# Designing a nanobody against reactive intermediate/imine deaminase

The target is reactive intermediate/imine deaminase.

Target sequence: MSRQVIHTENAPAAIGTYSQAILVDNTLYLSGQIGLDPYSMELVEGIEAQIRRVFDNLKAVCEAAGGSLADIAKLNIFLTDLSNFQLVNQIMGEYFAQPYPARAALGVASLPKGALVEMDGIVIINQ

Starting nanobody, numbered sequentially rather than by an antibody scheme: QVQLVESGGGLVQAGGSLRLSCAASGFTSSLSAVYWYRQAPGKEREWVAAISSSGDRTEYADSVKGRFTISRDNAKNTVYLQMNSLKPEDTAVYYCYVYSGGQYWGQGTQVTVSA

All structures and binding effects described here come from computation, not from measurement.

## 1. Y97S

The modeled complex suggests that Y97S greatly loosens binding compared with the starting design, our first template. In the binder's CDR3, Y97 hydrogen bonds to the backbone of target A14 and rests against target I15. Serine keeps a hydroxyl but has neither the ring nor the reach, and the mutant finds no convincing way to dock. In this template, the tyrosine probably helps hold that target loop, so it stays.

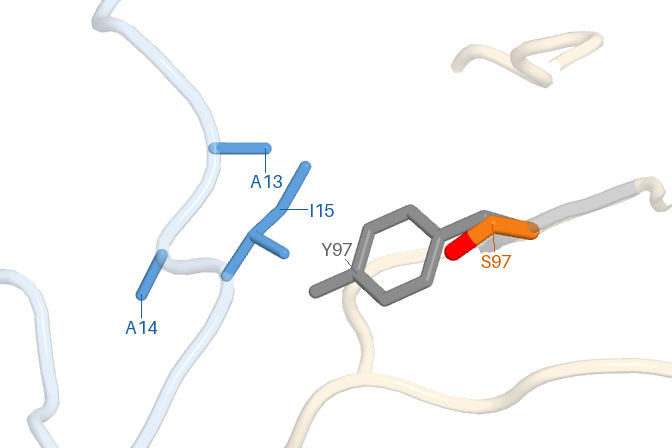
Y97S laid onto the template's pose near target A13, A14 and I15, with the old side chain in gray, the new one in orange and target residues in blue. Here and below, any dashes link polar atoms that lie close in one sampled model; only those that persist from model to model count as bonds in the text.

## 2. Y35L

With Y35L, the binder is predicted to bind far less tightly. Y35, in CDR1, touches target A13, Y39 and M41 and hydrogen bonds to the backbone of target P38. Leucine is hydrophobic too, but it lacks both a flat aromatic face and a side-chain donor. Either loss could explain why no reliable complex emerges, and the substitution is dropped.

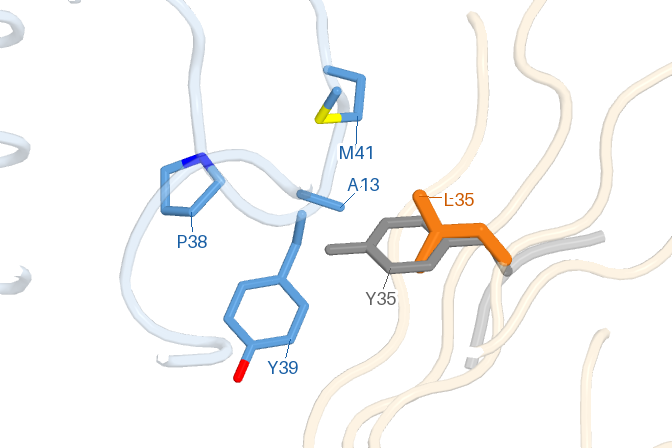
Y35L beside target A13, P38, Y39 and M41.

## 3. I51V

The I51V mutant is expected to keep about the affinity of the template. I51, in CDR2, only grazes target Y39, and the shorter valine makes no lasting contact. Nearby, binder E59 loses both its contact with target S40 and its proximity to the like-charged target D37, changes that may offset each other. With no clear gain, the template keeps isoleucine.

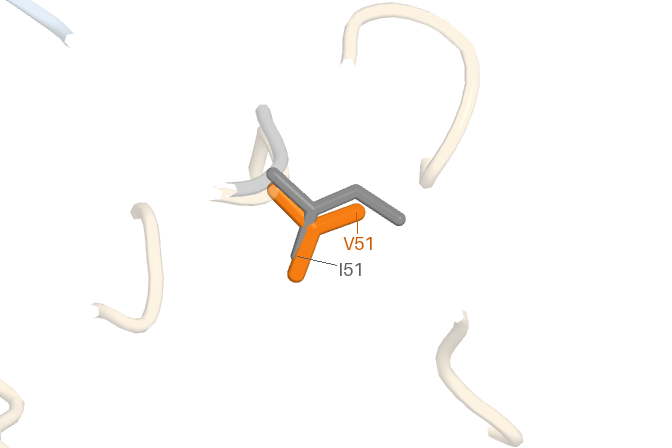
I51V, with no target residue close enough to be drawn.

## 4. S53R

Modeling suggests that S53R sharply weakens binding. S53, in CDR2, holds target E9 through both backbone and side-chain hydrogen bonds. Arginine might seem a natural partner for a glutamate, yet this mutant cannot be placed on the target with confidence. A likely reason is that E9 sits close to the binder backbone, where a short hydroxyl can meet it and a long side chain overshoots. Serine remains.

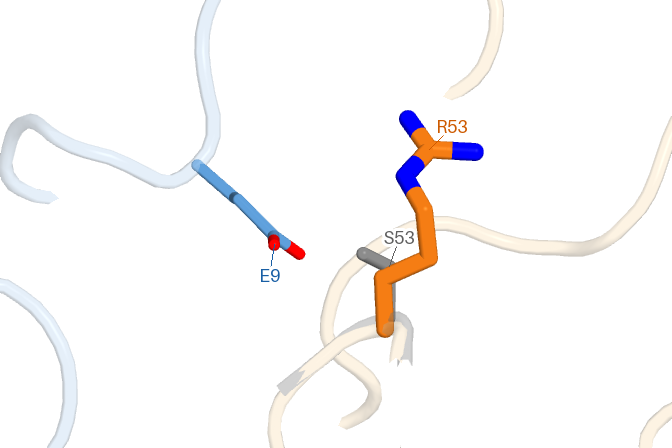
S53R next to target E9.

## 5. S52G+Q103D

With S52G+Q103D, the modeled binder appears to bind much less tightly. In the template, S52 of CDR2 lies against target Y39. Q103 of CDR3 hydrogen bonds to the target backbone at A14, G16 and Y18 and touches I15 and G16.

Glycine removes the first side chain, while aspartate shortens the second and replaces its neutral amide with a charge. The pair yields no dependable bound structure and is discarded, although this mutant cannot tell us which substitution is responsible.

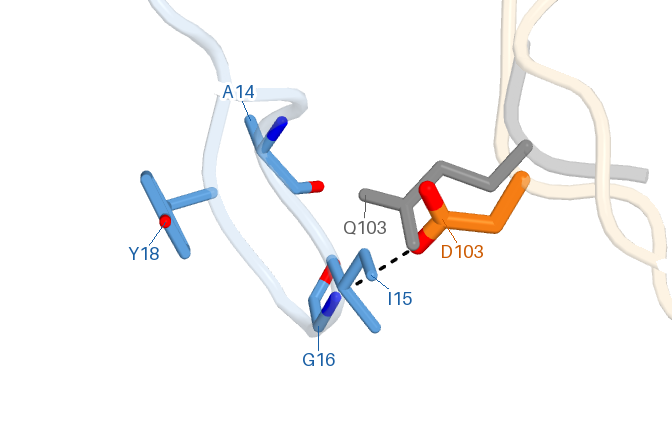
The Q103D substitution among target A14, I15, G16 and Y18.

## 6. Q103V

The Q103V mutant is predicted to lose much of its affinity. Valine could in principle suit the hydrophobic target I15, but its side chain cannot replace glutamine's hydrogen bonds to the surrounding backbone. No clear binding mode is found, which suggests that this template depends on the reach and polarity of Q103. The glutamine is retained.

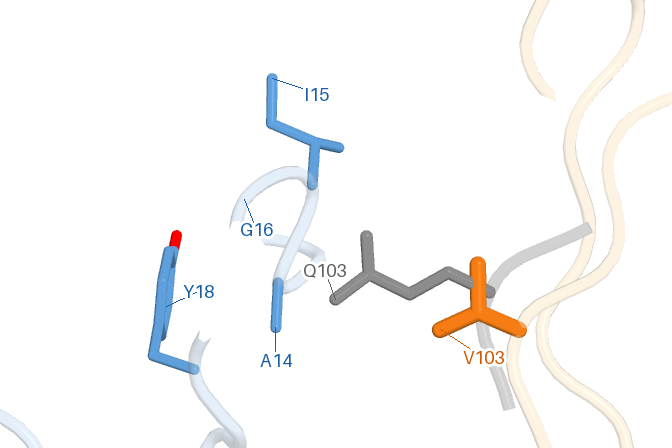
Q103V with target A14, I15, G16 and Y18.

## 7. S32K+R57Y

The model suggests that S32K+R57Y loosens binding considerably. S32, in CDR1, only brushes target E9, whereas R57, in CDR2, forms a salt bridge with target D37 and leans on target Y39. The pair adds a positive charge near one acidic residue and removes one from another. The mutant has no trustworthy docked position, and the two effects cannot be separated here. Neither substitution is carried forward.

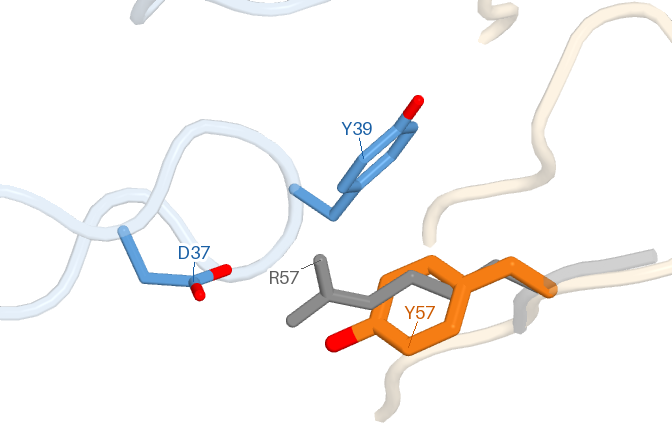
The R57Y substitution laid onto the template's pose beside target D37 and Y39.

## 8. S52T

With S52T, the binder is computed to bind less tightly, though the drop is milder than the earlier losses. Threonine preserves the hydroxyl of this CDR2 serine and adds a methyl group. That branch may crowd the spot where S52 meets target Y39, but the mutant's placement is too uncertain to confirm a clash. The template is unchanged.

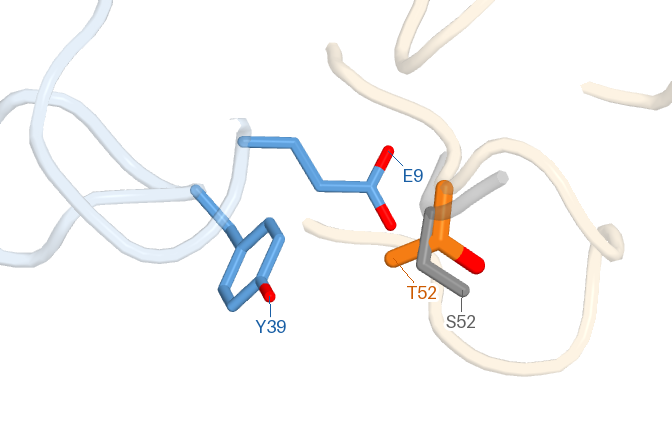
S52T near target E9 and Y39.

## 9. R57Y

The R57Y mutant is expected to suffer a large loss of affinity. Again no convincing complex forms, so this substitution is damaging even without S32K. Tyrosine could plausibly lie against target Y39, but it cannot form arginine's salt bridge with target D37. Either the missing charge or the rigid ring may be the problem, and R57 stays.

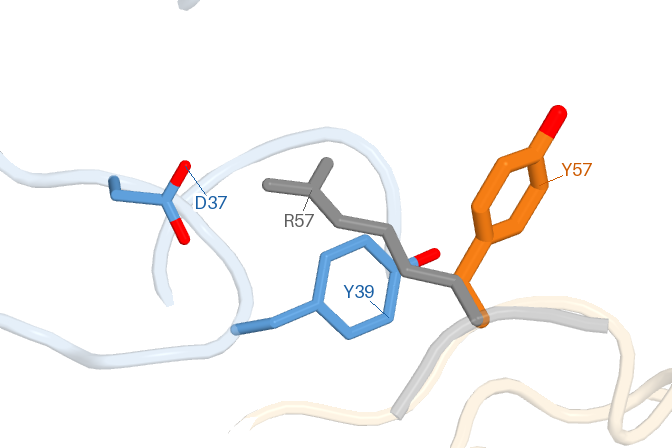
R57Y alone, laid onto the template's pose with target D37 and Y39.

## 10. Y35V

Modeling indicates that Y35V greatly loosens binding. Valine is smaller than the leucine tried at this CDR1 position, and is unlikely to span target A13, Y39 and M41 as tyrosine does. Its side chain also has no donor for the backbone of target P38. The mutant fails to dock reliably and is set aside, adding to the evidence that hydrophobicity alone is insufficient here.

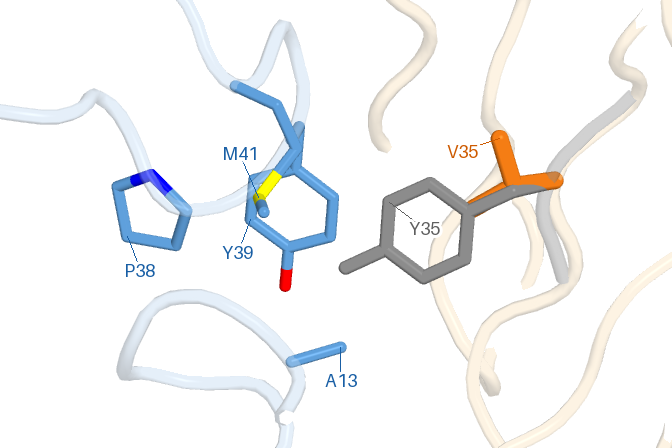
Y35V laid onto the template's pose among target A13, P38, Y39 and M41.

## 11. A33H+S53F

With A33H+S53F, the binder is predicted to hold the target far more weakly. A33, in CDR1, touches target E9 and Y39 and hydrogen bonds to E9 through its backbone. Binder S53 holds the same glutamate from CDR2.

The pair puts rings in place of both small side chains and removes the serine hydroxyl, leaving no well-defined complex. Crowding around E9 or the lost hydrogen bond could account for this, but neither substitution can be singled out. Both are dropped.

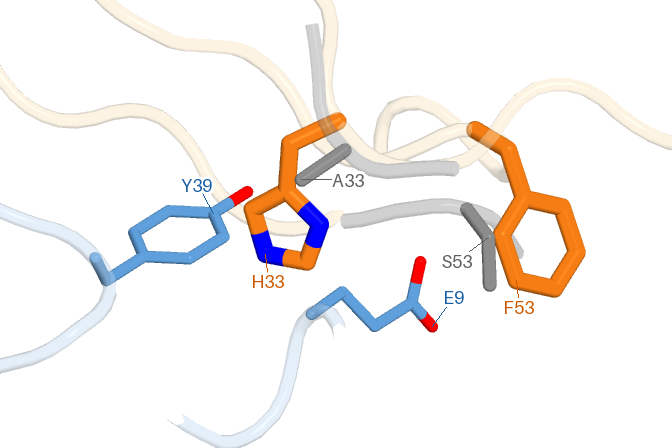
A33H+S53F around target E9 and Y39.

## 12. A33L+Y35W

The A33L+Y35W mutant is predicted to gain affinity. In CDR1, L33 keeps the backbone hydrogen bond to target E9 and the contacts with E9 and Y39, now with a larger hydrophobic side chain. W35 still touches target M41, but hydrogen bonds to the backbone of target Y39 instead of P38 and gives up tyrosine's packing against A13 and Y39. Unlike leucine or valine, tryptophan preserves both an aromatic surface and a donor, which may be why it fits.

The interface also shifts elsewhere. Binder Y99 gains contacts with target A13 and A14, including a hydrogen bond to the A14 backbone. Binder Y37 loses target I15, binder S52 eases off target Y39, and binder R57 loses its salt bridge to target D37. The gain belongs to the pair as a whole, and this mutant becomes the template.

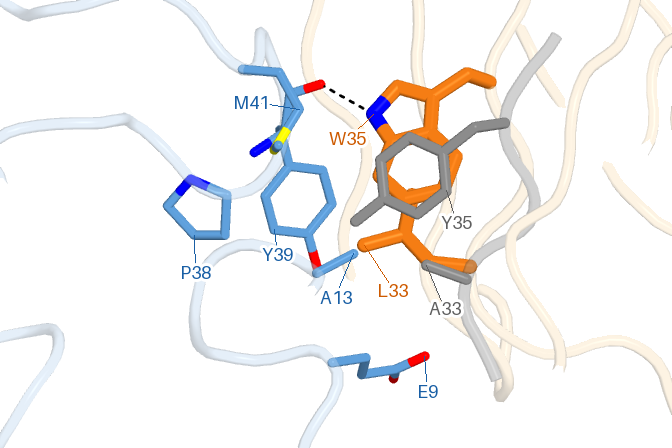
A33L+Y35W with target E9, A13, P38, Y39 and M41.

## 13. S53K

The modeled complex suggests that S53K binds far more loosely than the new template. Both the backbone and side-chain hydrogen bonds to target E9 disappear, and lysine finds no stable contact in return. As with arginine, an opposite charge seems a poor replacement for serine's close fit.

Binder W35 and Y37 pick up contacts with target A13 and I15, respectively. However, binder A50 loses target Y39, binder Y99 loses target A13 and its hydrogen bond to A14, and binder D62 approaches the like-charged target E42. The template keeps S53.

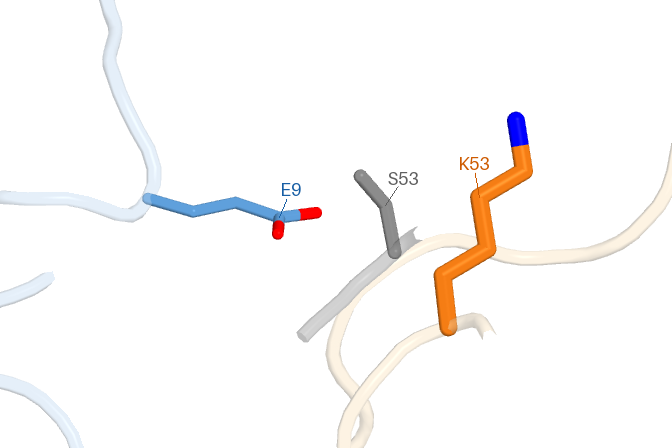
S53K and target E9.

## 14. Y99F

With Y99F, the modeled binder appears to bind more tightly. This CDR3 ring lies against target A13, A14 and I15 both before and after the substitution, but removing the hydroxyl costs the hydrogen bond to the A14 backbone.

The contacts alone do not explain the gain. One possibility is that these nonpolar target side chains suit phenylalanine better, and the hydrogen bond did not repay the cost of taking a hydroxyl out of water. F99 joins the template.

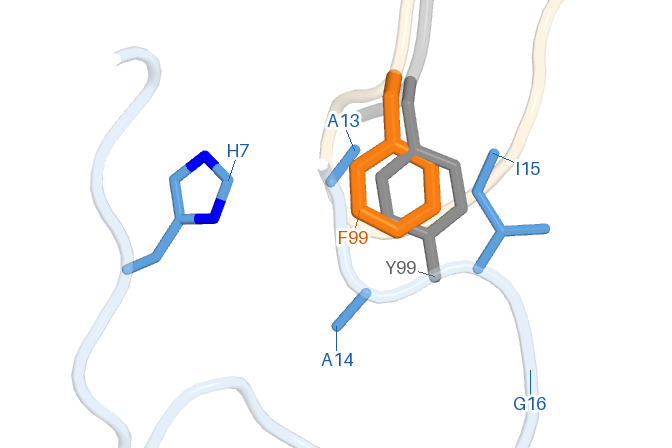
Y99F alongside target H7, A13, A14, I15 and G16.

## 15. Y97S

Made on the current template, the Y97S mutant is expected to gain affinity. The same substitution was very damaging in mutant 1, when Y97 hydrogen bonded to target A14 and rested against I15. By now the tyrosine only skims I15, and serine makes no persistent contact.

Binder F99 covers that target loop, which may make the ring at 97 dispensable. Removing it might also give neighboring side chains room to settle, though the contacts show no direct cause for the improvement. S97 is carried forward.

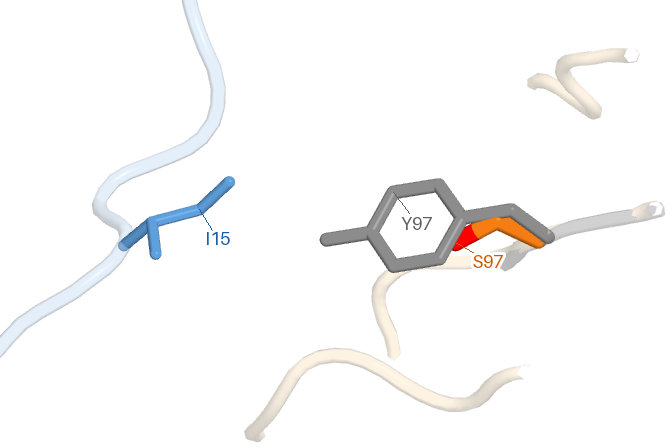
Y97S near target I15.

## 16. L33T

The modeled complex suggests that L33T greatly loosens binding. Threonine retains the backbone hydrogen bond to target E9 and the contact with target Y39, and trades leucine's packing against E9 for a side-chain hydrogen bond to it. That extra bond apparently cannot make up for the lost nonpolar surface, or perhaps threonine's branch near the backbone fits poorly. L33 stays.

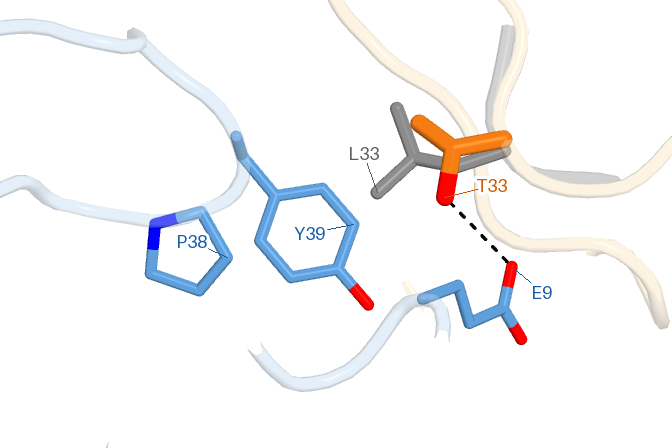
L33T beside target E9, P38 and Y39.

## 17. S52Y+F99Y

With S52Y+F99Y, the binder is predicted to bind far less tightly. In the template, S52 only lightly touches target E9 and Y39, while F99 lies against target H7, A13, A14 and I15. The mutant puts a large ring where even threonine was unfavorable earlier, and restores a hydroxyl whose removal had helped. Both could contribute, but with no credible bound structure their shares are unknown. The pair is rejected.

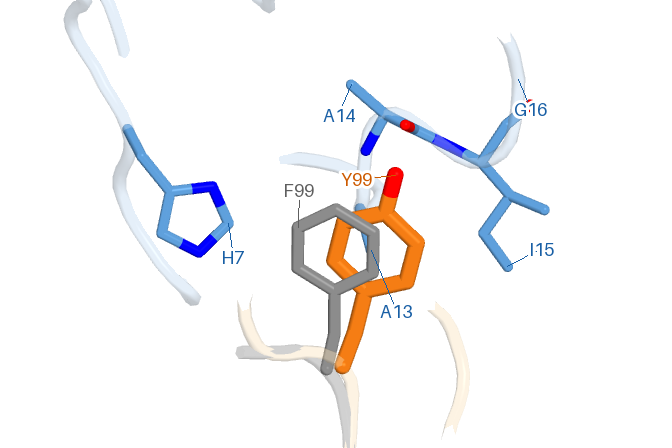
The F99Y substitution laid onto the template's pose near target H7, A13, A14, I15 and G16.

## What this target wants from a binder

The best design overall is mutant 15, which carries A33L+Y35W+Y97S+Y99F. It is predicted to bind far better than the starting nanobody, and its interface is modeled with confidence.

Final sequence: QVQLVESGGGLVQAGGSLRLSCAASGFTSSLSLVWWYRQAPGKEREWVAAISSSGDRTEYADSVKGRFTISRDNAKNTVYLQMNSLKPEDTAVYYCSVFSGGQYWGQGTQVTVSA

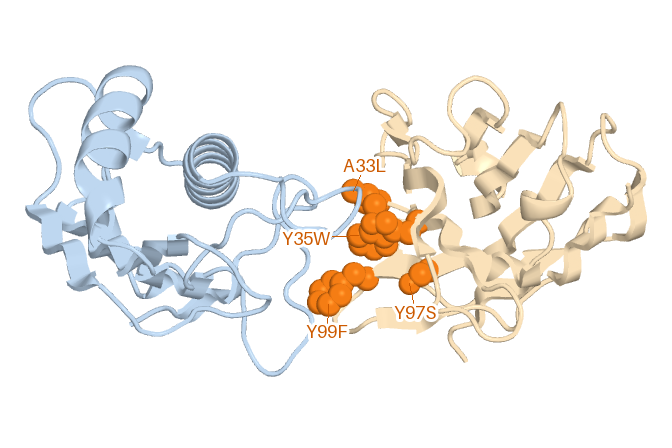
The whole final complex, with the target in pale blue, the binder in pale orange and side chains that differ from the start as orange spheres.

The predictions favor a binder that meets these target loops with close hydrogen bonds and broad nonpolar surfaces. Target E9 is held by the small, polar S53 and the backbone of L33. Target Y39 is surrounded by binder L33, W47, A50, R57 and E59, while its backbone hydrogen bonds with W35 and W47. Position 35 does best with an aromatic side chain that carries a donor and reaches target M41, with tryptophan favored in combination with leucine at 33.

Along target H7 and A13 to I15, the models prefer phenylalanine to tyrosine at binder position 99, with Q103 also touching I15. Serine at 97 is favored only in the later template, where the original tyrosine has lost most of its contact.

The predictions argue against long, positively charged residues at 53, leucine or valine at 35, and threonine at 33 or 52. At least on the starting template, they also disfavor tyrosine at 57 and valine at 103. An added hydrogen bond or opposite charge is no guarantee of tighter predicted binding, and a rejected substitution can deserve another try once its surroundings have changed.